User: The target is urease accessory protein UreE from Bacteroidota.

Target sequence: MIIVEEVLKHPFTGNRVRDVFEIEWYETAKTIIRRPTLSGTEIAVRKHNRIPLADGDILWMDDEKYIELVIKPCECIVFTPATLKEMGIICFEIGNKHIPIYIDDGNNISVAYESPLFMQLQRAGYAPRIEERKLLQTHMLRAHGHNNYNAND

Starting minibinder: MRAARLSKEEFKRFLRLYILYQRGRASDEEARELLRLYVREMRSDGASEAEIREYLSYFADYSDFAEALIEEQ

Modelled complex:
């Protein structure tokens, strides 16, 4: 079993064989996680800080292999606003529900899928789509001074 | 490149120094040792000069030293 107390940020991995440790998007703030990698290597993450785990973090490496943290894609409600005003309206509507909002570099809005929410947004005419996406902390919108679901204020 | 692979002990030292640097607790001597091991590691694996510069850019306080290491080969 490999115990991970601190991740390596963006090291050179070279020609090493890649192994994957999968987590859900809502698990990034956990300080304790125990599960196997895709290859069956048992990992125990035991962090002493509150820095969230990030997609692409290297949990462990030696001279032959490395273990990369991968955030699993999940079903999302997705919008691609045509204008800044439309972006603002959609973010305001969803923000009023206190649901985490993610905006990628292509200006696509994503939130985790829930059937009642999707139906409500569809009826309101926002033309939502259902797509598989990675919900990444770096894309999350944060309100000043408020505690987000995965962050300290 | 003619750089020798890091030994098992050198690689463990490299990883320990990398973590110390991430924590902000590496001494100047330790950070310089880290960079020497890192360049050797990357060269032994066939990394290009551009790739080495990219990875060494993380060590902003040591940019002059890093450039000198790259130029030695």
């Amino acid at each position: 079993m490999i115990i991970v107390e601190e991740v390596l940020k963006h090291p050179f991995t070279g020609n090493r064989v890649r192994d994957v440790f999968e987590i859900e998007w809502y698990e990034t703030a956990k300080t304790i996680i125990r599960r196997p990698t895709l290859s069956g290597t048992e990992i125990a993450v035991r962090k002493h800080n509150r820095i969230p785990l990030a997609d692409g973090d290297i949990l462990w490496m030696d001279d032959e292999k490395y273990i990369e943290l991968v955030i699993k894609p999940c079903e999302c409600i997705v919008f691609t606003p045509a204008t800044l005003k439309e972006m603002g309206i959609i973010c305001f509507e969803i923000g009023n529900k206190h649901i985490p909002i993610y905006i990628d570099d292509g200006n696509n809005i994503s939130v985790a899928y829930e059937s009642p929410l999707f139906m409500q947004l569809q009826r309101a005419g926002y033309a939502p789509r259902i797509e598989e996406r990675k919900l990444l902390q770096t894309h999350m919108l944060r309100a000043h001074g408020h505690n987000n679901y995965n962050a300290n204020d | 490149m003619r750089a020798a692979r890091l030994s098992k002990e050198e690689f463990k030292r490299f990883l320990r120094l990398y973590i110390l640097y991430q924590r902000g607790r590496a001494s100047d001597e330790e950070a310089r040792e880290l960079l020497r091991l890192y360049v050797r590691e990357m060269r032994s694996d066939g990394a290009s000069e551009a790739e080495i510069r990219e990875y060494l850019s993380y060590f902003a306080d040591y940019s002059d030293f890093a450039e000198a290491l790259i130029e030695e080969q």

All structures here are computed rather than measured, as is every verdict on whether binding rises, falls or holds.

After F11→Y + Q22→E + Y38→W, is the binder predicted to attach better?

Model: No, far less well, and no reliable pose emerges. Originally, binder F11 rests against target R16, M61 and D62, while Q22 hydrogen-bonds to the backbone of target V7 and K9. Binder Y38 both packs against target F12 and bonds to its backbone. With all three changed, none can be singled out.

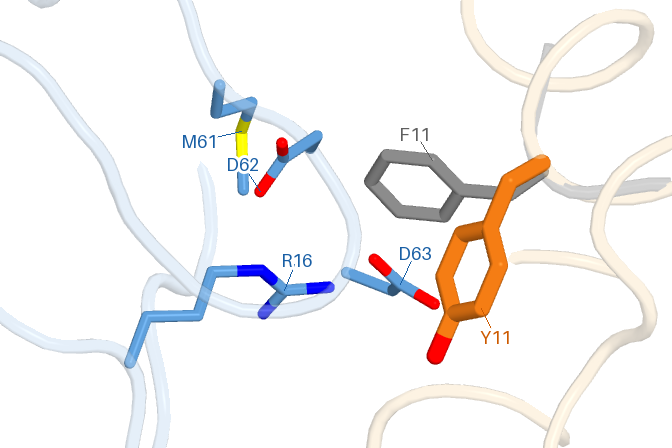
F11→Y near target R16, M61, D62 and D63, overlaid on the earlier pose, with the old side chain gray, the new orange and the target blue. In every panel, a dashed line is a polar contact in that particular model; the discussion ignores those that don't recur across predictions.

User: Would the D45→Q variant, in helix 2, outcompete the starting design?

Model: By prediction, yes, and it becomes the current lead. Binder D45 lies against target F12, G14 and N15. Glutamine keeps F12 and some hydrogen bonding with N15, and trades G14 for R16. Elsewhere, binder E51 gains target F12 and binder F11 loses R16. A longer, neutral side chain may fit this loop better.

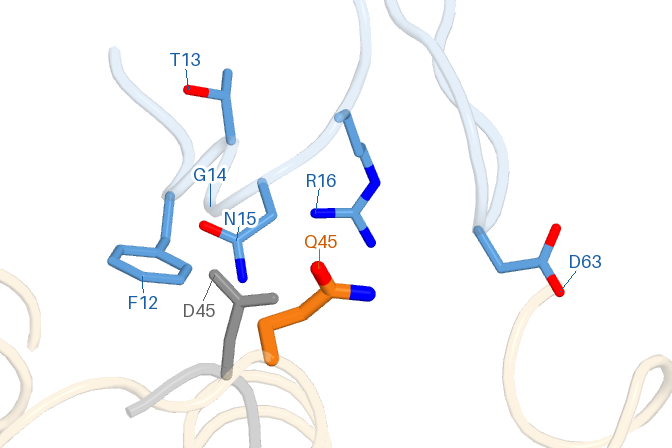
D45→Q beside target F12, N15 and R16.

User: Is I19→L, in helix 1, likely to strengthen binding?

Model: No, it is predicted to be neutral, so it is not kept. Both residues pack against target E6 and L8, suggesting that either hydrophobic shape serves.

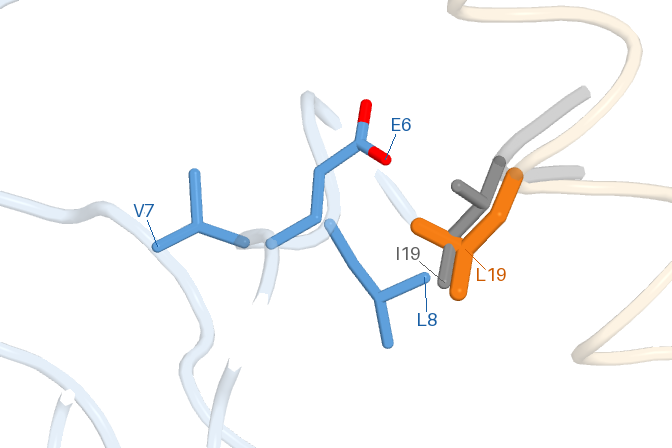
I19→L beside target E6, V7 and L8.

User: Would ordering A47→W give me a better binder?

Model: No, the prediction is a far worse one, with no dependable pose. Binder A47 sits in a loop against target F12, which several other binder side chains also surround. There is probably no room for tryptophan.

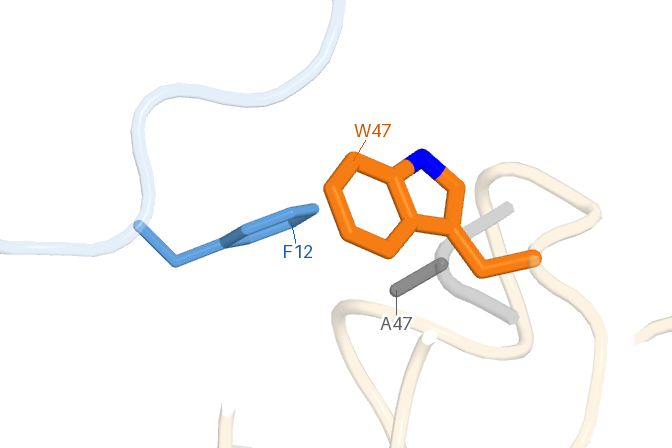
A47→W near target F12, overlaid on the earlier pose.

User: Is F11→L predicted to be affinity-enhancing, affinity-reducing or affinity-neutral?

Model: Affinity-neutral in the model, so the current lead stays. Binder position 11 shifts from target M61 and D62 to D62 and D63. Binder L15 picks up target L8, while the new contacts of Q45 with target R16 and E51 with target F12 disappear. An aromatic ring seems dispensable at 11.

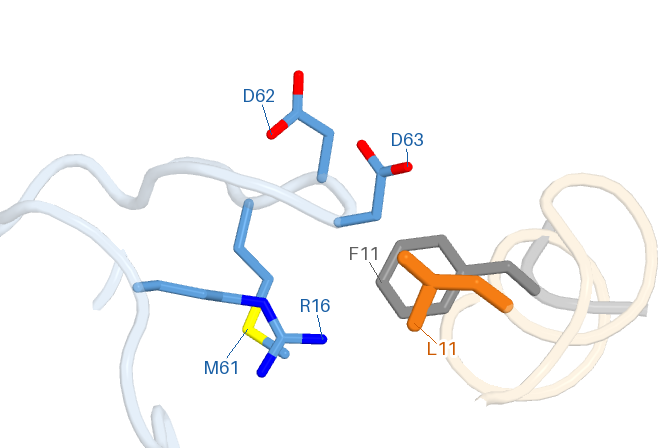
F11→L beside target R16, M61, D62 and D63.

User: What is your best estimate for Q22→L + R23→M + E51→L: does it strengthen, weaken or preserve binding?

Model: It weakens it greatly, by this estimate. Binder L22 touches target L8 but cannot make glutamine's hydrogen bonds to the V7 and K9 backbone. Binder M23 still meets target E6, without arginine's salt bridge, and L51 stays against target F12. Binder Y18 also loses its bond to target K9. Stripping polar partners from this edge probably does the harm, though no mutation is isolated.

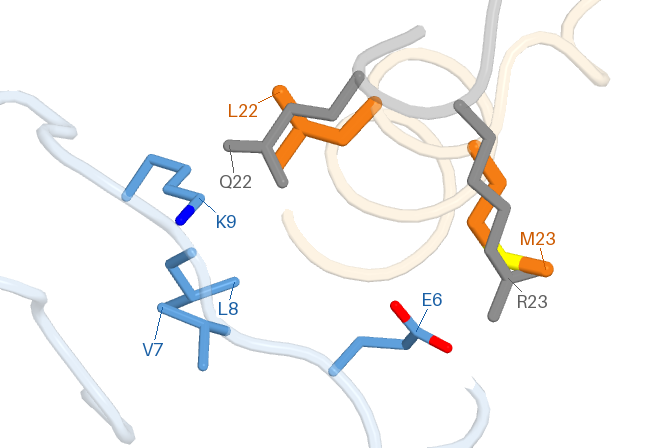
Q22→L + R23→M beside target E6, V7, L8 and K9.

User: With Y18→E, in helix 1, is the binder expected to attach better?

Model: No, it is expected to attach far less well. Binder Y18 lies against target L8 and P11 and hydrogen-bonds to the K9 backbone. With glutamate the binder adopts a different pose, forming a salt bridge with target R34. A short, charged side chain presumably cannot replace a ring covering that nonpolar patch.

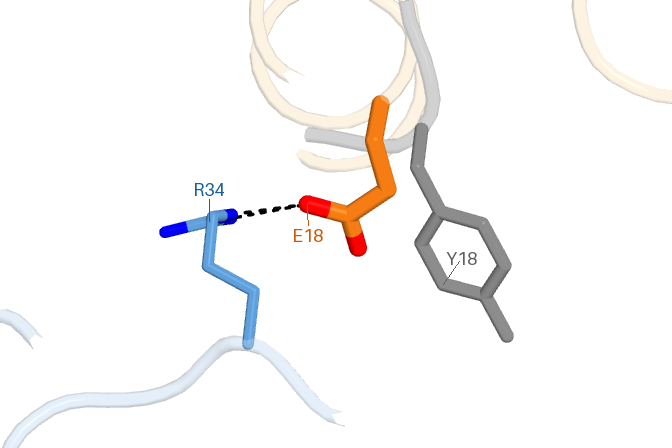
Y18→E with target R34, the old binder overlaid on the new pose.

User: Would the Y55→W variant, in helix 3, outcompete the current lead?

Model: No, it is predicted to lose by a wide margin. Tryptophan keeps tyrosine's packing on target P11 and F12 and adds H10, including a backbone hydrogen bond. However, binder Y38 stops packing against target F12. The larger ring may crowd its neighbours, so added contacts need not mean a better fit.

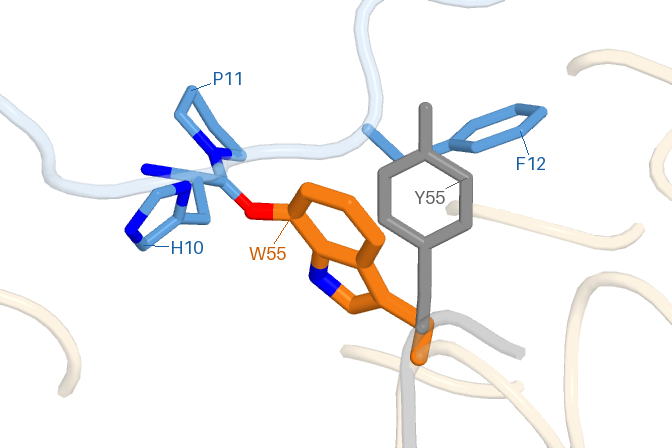
Y55→W beside target H10, P11 and F12.

User: Is L15→I + I19→L + E41→D likely to strengthen binding?

Model: Yes, the predictions say so, and all three carry forward into the current lead. Binder position 15 switches from target M61 to L8, L19 stays against target E6 and L8, and the shorter D41 keeps the salt bridge to target R16. Binder F11 now also reaches target R16 and D63, and Q22 gains a hydrogen bond to target E6, although E51 slips off target F12. Since I19→L alone is neutral, the benefit probably involves the other mutations or the combination.

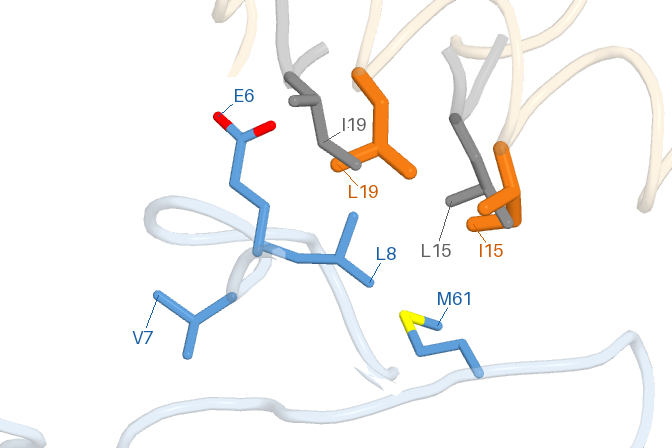
I19→L + L15→I beside target E6, V7, L8 and M61.

User: Would ordering F11→V + Y38→E + E51→G give me a better binder?

Model: No, it is predicted to be far worse, and no convincing pose remains. Valine has less reach than binder F11, which spans target R16 and M61 to D63. Glutamate puts a charge where binder Y38 meets target F12. Binder E51 only grazes F12, but glycine could loosen helix 3. Any of these may contribute.

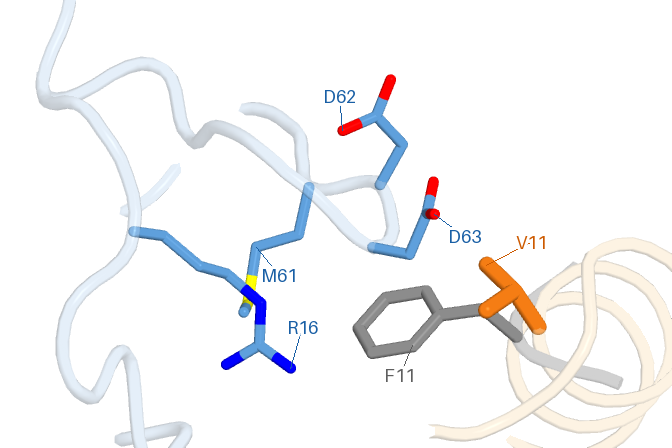
F11→V near target R16, M61, D62 and D63, overlaid on the earlier pose.

User: How would you categorise the predicted effect of A4→P on affinity?

Model: As affinity-neutral, and it is not adopted. This loop position near the binder's N-terminus makes no lasting contact with the target as either residue.

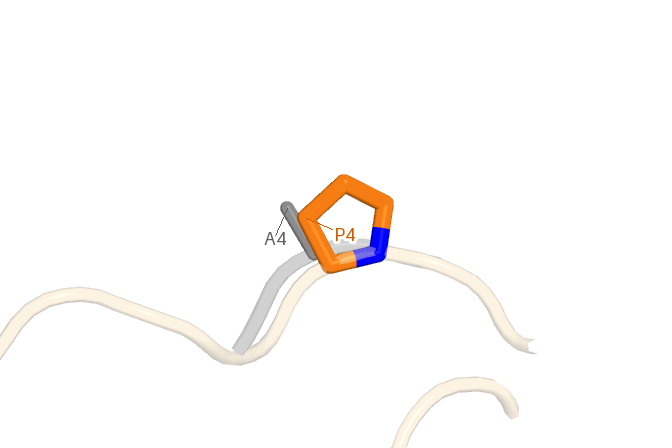
A4→P, with no target residue close enough to draw.

User: By your estimate, does E49→K strengthen, weaken or preserve binding?

Model: It preserves it, by this estimate, leaving the current lead in place. Neither residue at this helix 3 position engages the target consistently, which probably explains why reversing the charge matters so little.

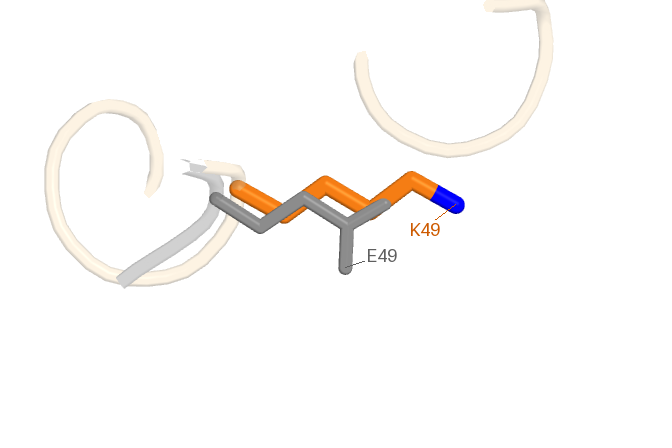
E49→K, with no target residue near enough to show.

User: After R43→K + Y55→H + E67→A, is the binder predicted to attach better?

Model: No, about as before, so none is kept. Binder positions 43 and 67 make no steady contact with the target either way. Binder Y55 covers target H10, P11 and F12 in the current lead, while histidine retains only F12. A smaller ring appears easier to accommodate than tryptophan.

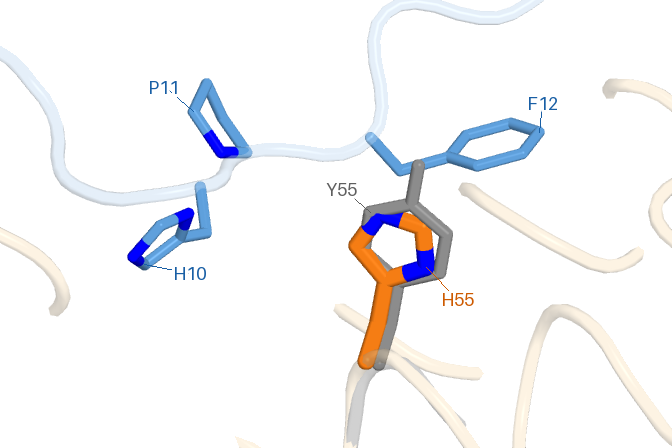
Y55→H beside target H10, P11 and F12.

User: Would S27→T + Y55→H + S57→G outcompete the current lead?

Model: Plausibly not; they look evenly matched in the predictions, and the current lead stays. Binder H55 again keeps only target F12, and positions 27 and 57 remain out of regular contact. Binder Q45 gains a hydrogen bond to the target D63 backbone and E51 returns to F12, while binder Q22 leaves target L8. These shifts may offset one another.

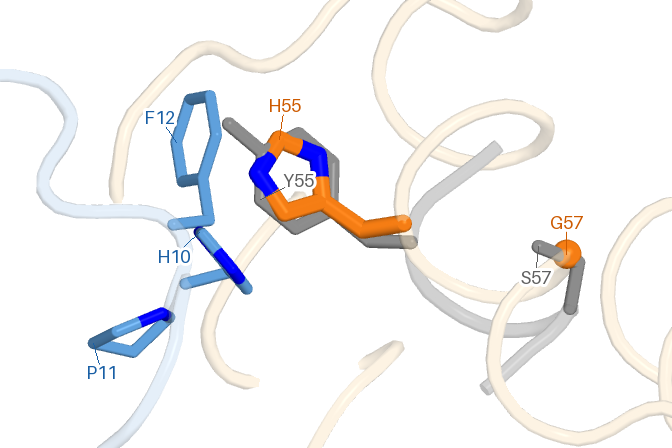
Y55→H + S57→G with target H10, P11 and F12.

User: Is F11→Y + Q45→S + Y55→M likely to strengthen binding?

Model: No, it is predicted to weaken it, and is dropped. Binder Y11 hydrogen-bonds to the backbone of target M61 and D62 but loses R16 and D63. The short S45 keeps target F12 and a backbone link to N15, yet no longer reaches R16. Binder M55 holds target P11 and F12 but not H10, and both I15 and Q22 come away from target L8. The thinner packing may outweigh the new bonds, but the blame cannot be divided.

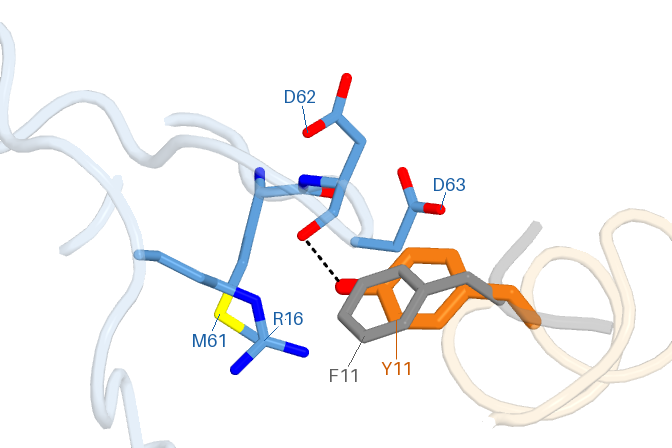
F11→Y beside target R16, M61, D62 and D63.

User: Would ordering Y18→I + M42→W + Q45→Y give me a better binder?

Model: No, a far worse one is predicted, with no trustworthy pose. Isoleucine lacks both the ring binder Y18 lays on target L8 and P11 and the hydroxyl available for bonding to K9. Binder M42 and Q45 both adjoin target F12, where large aromatics may collide. Either problem could be enough.

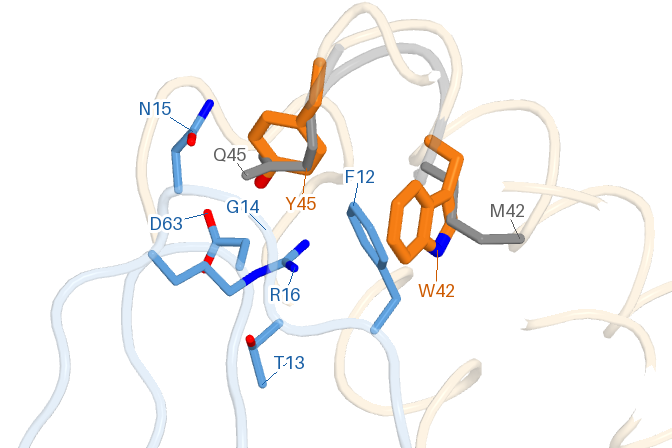
Q45→Y + M42→W near target F12 to R16 and D63, overlaid on the earlier pose.

User: Which predicted category fits M42→L + Y55→H + D61→E: enhancing, reducing or neutral?

Model: Affinity-neutral, so the current lead is unchanged. Binder L42 packs against target F12 as methionine does, H55 keeps P11 and F12, and binder position 61 has no stable contact. Binder E51 and Y58 gain target F12 and K9 respectively, while I15, Y18 and Y38 lose their packing on target L8, P11 and F12. Losing that Y38 contact is tolerated here, so it probably does not fully explain the Y55→W result.

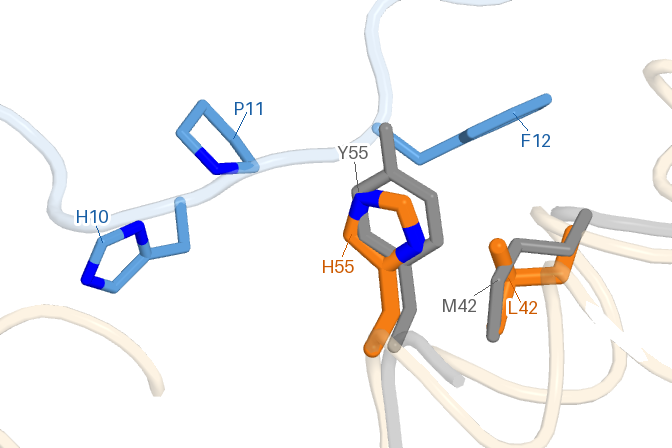
Y55→H + M42→L beside target H10, P11 and F12.

User: What is your estimate for K8→V + F11→W + Q22→L: stronger, weaker or preserved binding?

Model: Much weaker, by this estimate. Binder V8 gives up lysine's salt bridge to target D63, and W11 keeps target R16, M61 and D62 but loses D63. Binder L22 retains target L8 while shedding the hydrogen bonds to E6, V7 and K9. Binder Y18 loses its bond to target K9, as in the earlier step containing Q22→L. That repetition casts suspicion on L22 without isolating it.

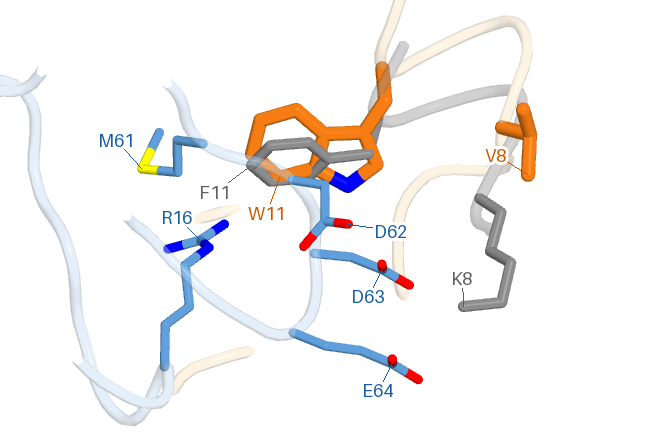
F11→W + K8→V beside target R16 and M61 to E64.

User: Which design comes out best, and what does this target want from a binder?

Model: The best carries L15→I + I19→L + E41→D + D45→Q. It is predicted to bind far better than the start, with a confidently modelled interface.

Final sequence: MRAARLSKEEFKRFIRLYLLYQRGRASDEEARELLRLYVRDMRSQGASEAEIREYLSYFADYSDFAEALIEEQ

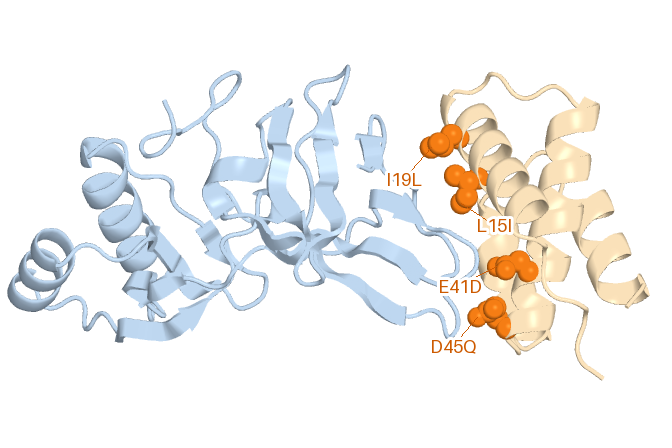
The final complex, with the target pale blue, the binder pale orange and side chains that differ from the start as orange spheres.

The predictions favor a close-fitting pocket for target F12, formed by binder Y38, M42, Q45, A47 and Y55. They prefer glutamine to aspartate at 45 and alanine to tryptophan at 47, and tolerate leucine at 42 and histidine at 55.

Along target E6 to P11, they favor tyrosine at binder 18, with aliphatic residues at 15 and 19 covering target L8. Beside these, the best design uses binder Q22 to hydrogen-bond to the target backbone and R23 to pair with target E6. Binder position 11 takes phenylalanine or leucine against the target's D62 region, while binder D41 pairs with target R16 and binder K8 with target D63.

The predictions argue against extra bulk around target F12, especially tryptophan at binder 47 or 55, and against glutamate at 18. Every variant replacing binder Q22 or Y38 also fares badly, though always alongside other mutations. The changes tried away from the interface bring no predicted gain.